# Antibody mutations against an MIP18 family-like domain-containing protein

Target sequence: MNRLQKKLQRRLVKAMGNWQDPHMDKPLTDSTYVQAVNISEEGNVRIRYQPSRPHCPCCLIDARALRRHLSEIKGVVSLQLDIVDVPASERWSRLVND

Starting antibody Fv, numbered sequentially along each chain: VH: QVQLVQSGAEVKKPGSSVKVSCKASGGSSIVNVFSWVRQAPGQGLEWMGWIIVTLDKTNYAQKFQGRVIITADESSNTAYMELNSLKSEDTAVYYCAKNEFDEPTSPHSHSTLRPGIWGQGTMVTVSS VL: DIVLTQTPLSLPVSLGDQASISCRSSQSVVDSNGNYGFHWYLQKPGQSPKLLIYKVSNRASGVPDRFSGSGSGTDFTLKISRVEAEDLGVYFCSQVTYDSIITFGAGTKLELK

Predicted starting complex, target first:
Amino acid sequence: MNRLQKKLQRRLVKAMGNWQDPHMDKPLTDSTYVQAVNISEEGNVRIRYQPSRPHCPCCLIDARALRRHLSEIKGVVSLQLDIVDVPASERWSRLVND
Amino acid sequence: QVQLVQSGAEVKKPGSSVKVSCKASGGSSIVNVFSWVRQAPGQGLEWMGWIIVTLDKTNYAQKFQGRVIITADESSNTAYMELNSLKSEDTAVYYCAKNEFDEPTSPHSHSTLRPGIWGQGTMVTVSS
Amino acid sequence: DIVLTQTPLSLPVSLGDQASISCRSSQSVVDSNGNYGFHWYLQKPGQSPKLLIYKVSNRASGVPDRFSGSGSGTDFTLKISRVEAEDLGVYFCSQVTYDSIITFGAGTKLELK
């Protein structure tokens, strides 16, 4: 990773560590929820994310808020929150990243 | 402005089924959720379940699990509630409502949902 | 399951009175993040329910400021500072769990003496 990517990784880990969800018994950074983080040399970020409650409409709204929060981090050019391991994951991802 | 228009009143025999429709017009929402709530004559409100139209995902109140089927047609923005094995106790006004959400404003907040705009109600009478 | 208990079930008033309606939940309706999924609805005679107060204390659009909501934990109150004829009807408290399960109180009928 270059210098920008290392900075963004630290900022993302900190931001995700501060994120609280009442359904989670582990921090958001646990591999249960955030399964992969990919950062390009330019600052384009892709995160593979499994929501805590895939059967709950509030989790869709909360995931959209998470994506917006992380996308505002200094140095992030773009951020994609790929929803994985839930039914209709592609539709979830479209709604979250809209 | 969102408006919800429900299908007309029905009279049913015990053991039959009923399917009530609820068409939404106006407004838009990225998370499109309908709730179904019933009210027996002179009684309070009883939530039956909801559907997330855009995900085709349902959740039912435990009391109705196995008897209620909630569906939707995304293209017509119409939700349906089907209640099977009707009994006289199922005589009620059946409401649809479109759920509202508050987006979180901080990492420590969590969105909540609530029935917002309600349809006019559909009277279903179950009599022998 | 969260049970909501409203008191009183019937509240006779004269126009211009103050009115106070209580709702108690069987469990806390605040989550570990301090969020409340607690709401009030008014159903006027012959009408569908309408949202009155959301998230404990926020008035819905078009709701007069004579209506106020308060409470925390398990105890919630709706107050009407000066009852008007259009306020008559049945008031329901409602809660939503983290899993988006909705329950309602039994209702309080606000009616003229």

All structures and binding outcomes here are computed predictions, not measurements.

## Trial 1

Do heavy-chain I30R, V31S, H110Y and S111A together tighten or loosen binding?

They are predicted to loosen it. In the parent sequence, I30 rests against target R64, V31 against L60 and I61, and both H110 and S111 hydrogen-bond to target D62. Alanine lacks serine's hydroxyl and arginine could repel R64, but the variant has no reliable pose to check.

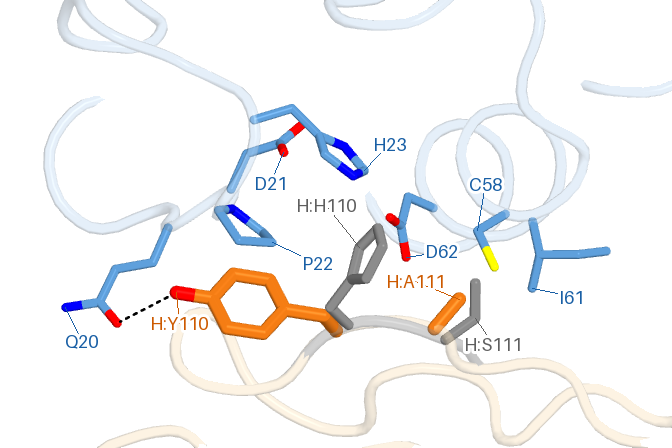
Heavy-chain S111A and H110Y near target P22, C58 and D62, with old side chains gray, new ones orange and target residues blue. The close-ups each come from a single predicted structure, whose polar contacts are dashed; the description keeps to bonds found in a majority of the models.

## Trial 2

True or false: heavy-chain P107Y binds less well than the parent sequence.

True, as predicted. This CDR-H3 proline lies against target W19 and shares a backbone hydrogen bond with target Q20. Its rigidity may support that pairing, though the variant's pose is uncertain.

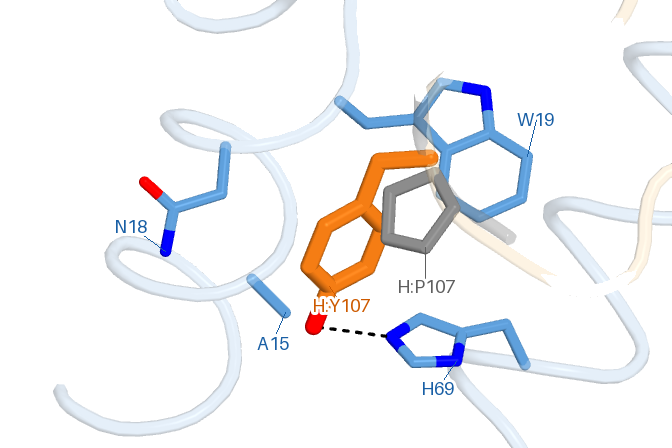
Heavy-chain P107Y near target N18, W19 and H69.

## Trial 3

Would heavy-chain W50T and P104Y with light-chain D99R bind more weakly or more strongly?

More weakly, the prediction says. W50 covers target C56 and P57, P104 meets D62 and A65, and D99 forms a salt bridge with target R53. Lost coverage or charge reversal could be responsible, but no dependable pose emerges.

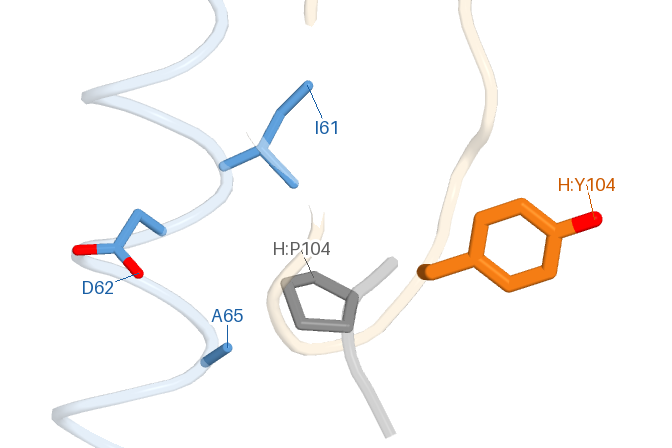
Heavy-chain P104Y near target I61, D62 and A65.

## Trial 4

Does light-chain N33D hold the target as well as before?

Yes, and it is predicted to hold better. In CDR-L1, N33 only grazes target Q20 and D21, and aspartate makes no lasting contact. Heavy-chain L113 gains contact with target P57, but the cause of the improvement is unclear. This becomes the parent sequence.

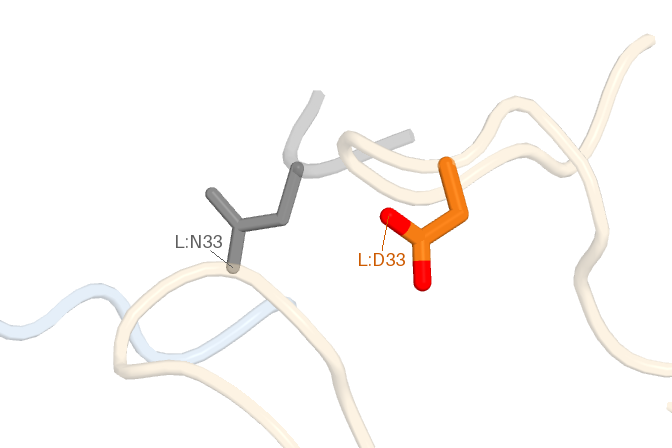
Light-chain N33D, with the old binder laid onto the new pose and no target residue close enough to draw.

## Trial 5

Do heavy-chain I52L, L55I, F101L and P104L together damage binding?

They do; predicted binding suffers greatly. I52 contacts target P57, L55 nestles against R91, W92 and L95, F101 covers P57, C58 and I61, and P104 meets A65. All four stay hydrophobic, suggesting that shape matters, but no trustworthy pose shows where.

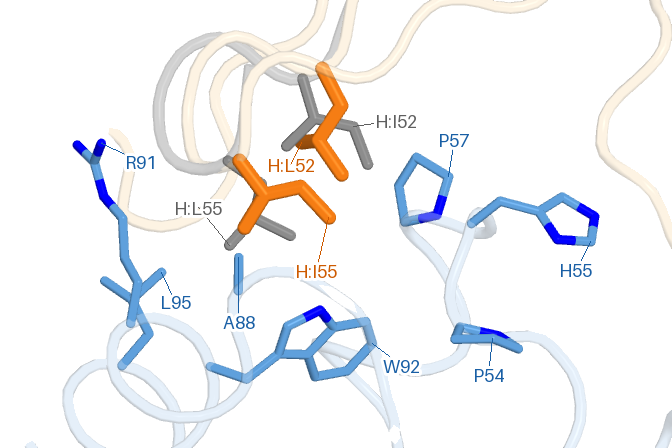
Heavy-chain L55I and I52L near target P57, R91, W92 and L95.

## Trial 6

In which direction, if any, does light-chain Y98L move binding?

Downward: predicted binding deteriorates. In CDR-L3, leucine keeps the backbone hydrogen bond to target H23 but loses tyrosine's packing against P22 and H23. Heavy-chain F101 also loses target C58, and H110 loses Q20 and D21. The ring may support neighboring contacts in this parent sequence.

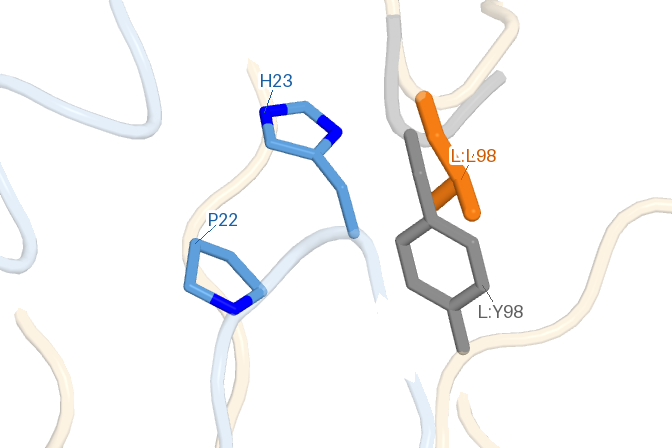
Light-chain Y98L beside target P22 and H23.

## Trial 7

Does heavy-chain E103I with light-chain Y36R and S100Y bind more tightly or more loosely?

Far more loosely, by prediction. Isoleucine cannot keep E103's salt bridge to target R68. Y36 and S100 only brush the target around C58, where tyrosine at 100 might be crowded. The pose is too uncertain to confirm either explanation.

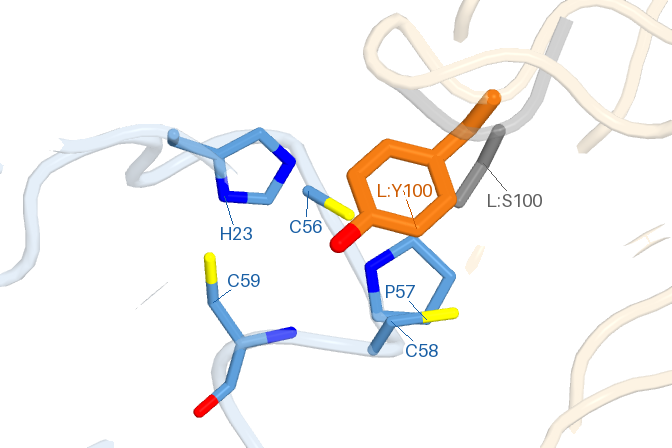
Light-chain S100Y near target C56, P57 and C58, with the variant laid onto the earlier design's pose.

## Trial 8

True or false: heavy-chain T54I, D102H and P104I with light-chain Y98I bind less well than the parent sequence.

True; the predicted loss is large. T54 contacts target L95 and hydrogen-bonds through its backbone to R91, D102 skims I61, P104 meets A65, and Y98 lies against P22 and H23. With no convincing pose, the cause remains unresolved.

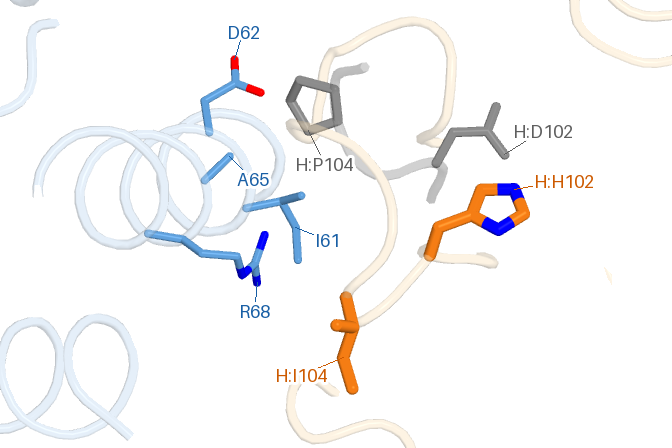
Heavy-chain P104I and D102H near target I61, D62, A65 and R68, with the variant laid onto the earlier design's pose.

## Trial 9

Would heavy-chain V31I bind more weakly or more strongly?

More weakly, in the prediction. In CDR-H1, valine touches target L60 and I61, whereas isoleucine touches L60 and R64. In this parent sequence, the extra carbon seems to shift the side chain away from a hydrophobic partner.

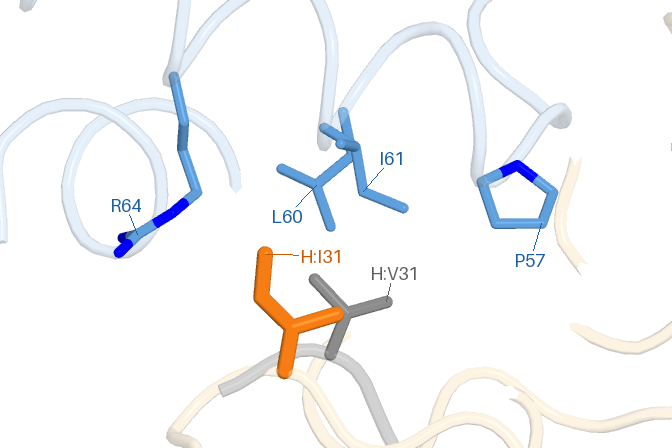
Heavy-chain V31I near target L60, I61 and R64.

## Trial 10

With heavy-chain I30L, V31Q and E103Y, does the antibody hold on as well as before?

No, its predicted hold is much weaker. I30 rests against target R64 and L95. Glutamine brings a polar group to V31's hydrophobic site, and tyrosine removes E103's charge pairing with target R68. Either could hurt, but the new pose is unreliable.

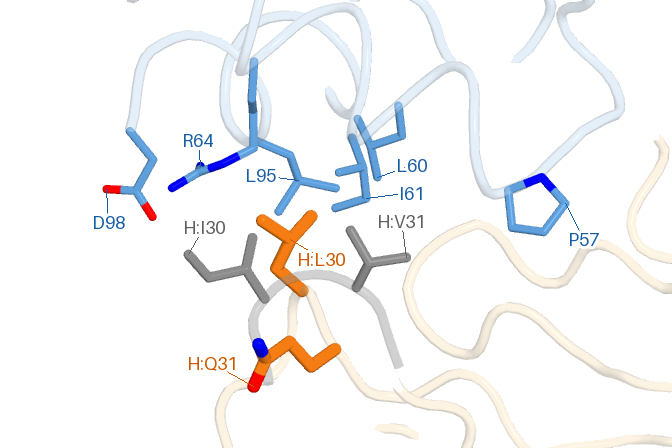
Heavy-chain I30L and V31Q near target L60, I61, R64 and L95.

## Trial 11

Does light-chain D99K damage binding?

It does; predicted binding suffers. The salt bridge to target R53 gives way to a glancing contact, and light-chain Y98 loses target P22. Facing arginine, a negative charge appears to suit this position better than a positive one.

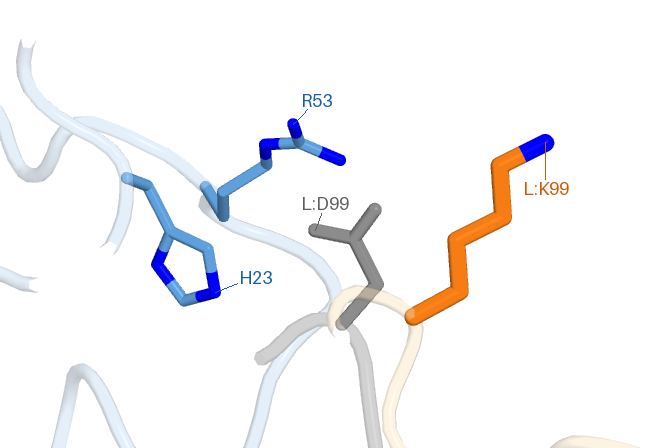
Light-chain D99K near target H23 and R53.

## Trial 12

Which way, if any, does binding move with heavy-chain P104F and T112L plus light-chain D99Y?

Sharply downward, by prediction. Larger residues replace P104 against target A65 and T112 at the edge of C58, while D99's salt bridge to R53 becomes impossible. Crowding and lost charge are both plausible, though no firm pose distinguishes them.

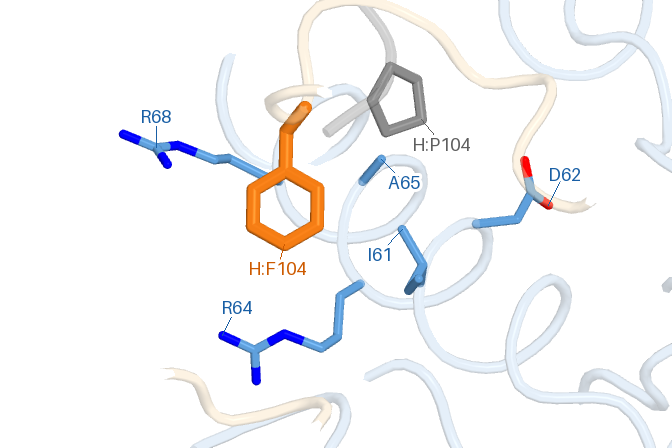
Heavy-chain P104F near target I61, D62, A65 and R68.

## Trial 13

Do heavy-chain I52L and K57T with light-chain Y98L tighten or loosen binding?

They are predicted to tighten it. In CDR-H2, L52 keeps target P57 and also reaches L60, while T57 keeps contact with target H55 and adds a hydrogen bond to its backbone. L98 loses its hydrogen bond and only brushes P22, H23, C56 and C58. Elsewhere, heavy-chain P104 and L113 gain target I61, while F101 loses P57 and C58.

Since Y98L alone is unfavorable, the CDR-H2 pair probably offsets it or changes its setting. All three enter the parent sequence.

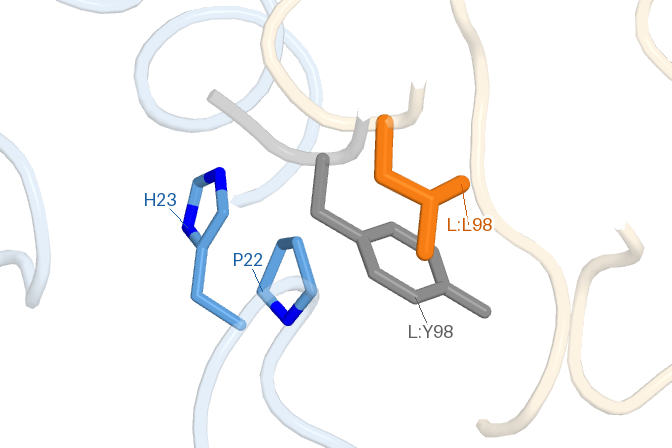
Light-chain Y98L beside target P22 and H23.

## Trial 14

True or false: heavy-chain H108Y binds less well than the parent sequence.

True, according to the prediction. Histidine hydrogen-bonds to the backbone of target N18 and lies against Q20. Tyrosine instead leans on N18 and W19 without that bond. Although heavy-chain P107 gains target H69, this site seems to prefer the smaller polar ring.

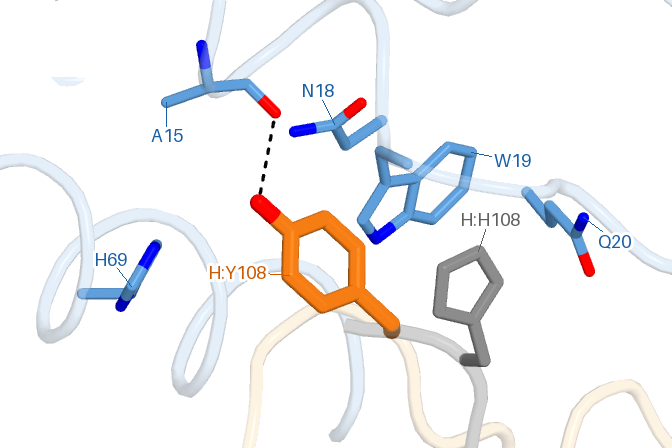
Heavy-chain H108Y near target N18, W19 and Q20.

## Trial 15

Would heavy-chain V31I, F34Y and T54E with light-chain V29L bind more weakly or more strongly?

More strongly, the prediction says. Unlike in trial 9, I31 keeps both target L60 and I61. E54 preserves the backbone hydrogen bond to target R91 and contact with L95; its charge may suit R91, though no salt bridge appears. Positions 34 and 29 have no lasting target contact before or after.

Heavy-chain P107 gains target H69, but T57's bond to H55 disappears. The contacts do not clearly explain the gain, and all four mutations enter the parent sequence.

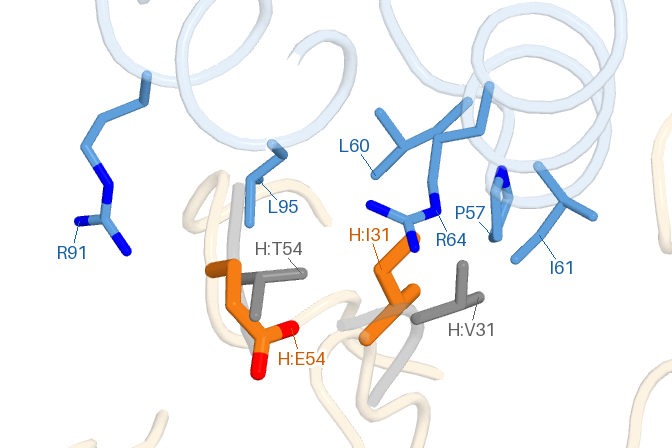
Heavy-chain V31I and T54E near target L60, I61, R91 and L95.

## Trial 16

Does heavy-chain N99A hold the target as well as before?

Yes, about equally in the prediction. Neither side chain at this CDR-H3 position steadily touches the target, which may explain the tolerance. The parent sequence keeps asparagine.

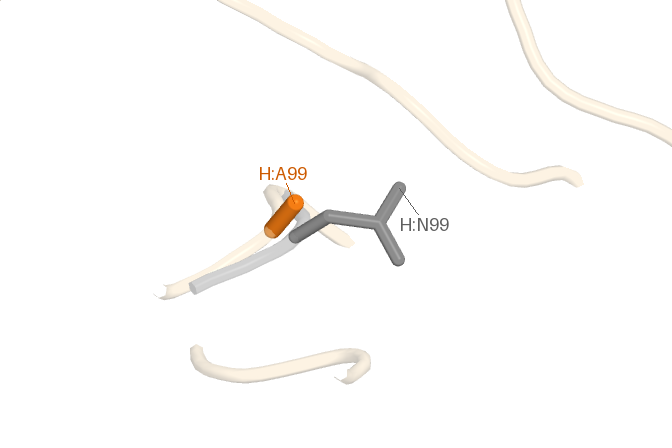
Heavy-chain N99A, with no target residue close enough to draw.

## Trial 17

Does heavy-chain S111L damage binding?

It does; predicted binding suffers. Serine hydrogen-bonds to target D62 and the backbone of C58 while touching I61. Leucine touches all three but forms none of those bonds, suggesting that extra hydrophobic bulk cannot replace the hydroxyl.

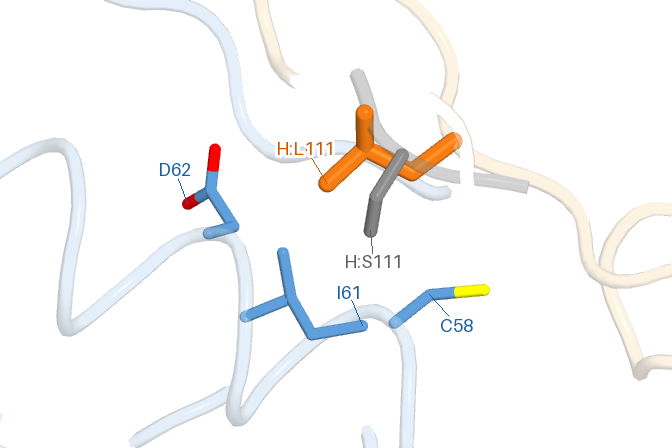
Heavy-chain S111L near target C58, I61 and D62.

## What the target wants

The best design comes from trial 15 and carries heavy-chain V31I, F34Y, I52L, T54E and K57T with light-chain V29L, N33D and Y98L. It is predicted to bind far better than the starting antibody, with moderate confidence in its interface.

Final sequence: VH: QVQLVQSGAEVKKPGSSVKVSCKASGGSSIINVYSWVRQAPGQGLEWMGWILVELDTTNYAQKFQGRVIITADESSNTAYMELNSLKSEDTAVYYCAKNEFDEPTSPHSHSTLRPGIWGQGTMVTVSS VL: DIVLTQTPLSLPVSLGDQASISCRSSQSLVDSDGNYGFHWYLQKPGQSPKLLIYKVSNRASGVPDRFSGSGSGTDFTLKISRVEAEDLGVYFCSQVTLDSIITFGAGTKLELK

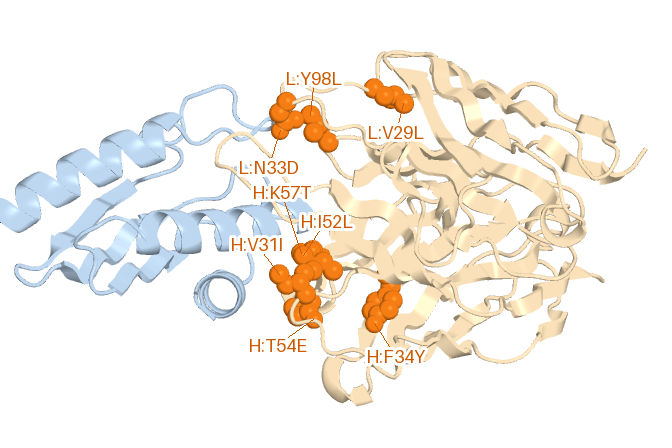
The final complex, with the target pale blue, the binder pale orange and side chains that differ from the start as orange spheres.

The predictions favor hydrophobic cover over the target's helical P57, L60 and I61, supplied by heavy-chain I31, V33, W50, L52, F101 and L113. Heavy-chain L55 extends that cover to target W92 and L95.

They also favor specific polar partners: a small hydroxyl at heavy-chain 111 for target C58 and D62, histidine at heavy-chain 108 near Q20, and acids at light-chain 99 for R53 and heavy-chain 74 for R91, the last untested. Proline is preferred at heavy-chain 107, beside target W19. Every variant replacing heavy-chain P104 also fares worse, though always with other mutations present.

The predictions disfavor trading these hydrogen bonds for bulk or placing a positive charge opposite target R53. Heavy-chain V31I and light-chain Y98L each lose alone yet belong to improved combinations, so both need judging alongside their accompanying mutations.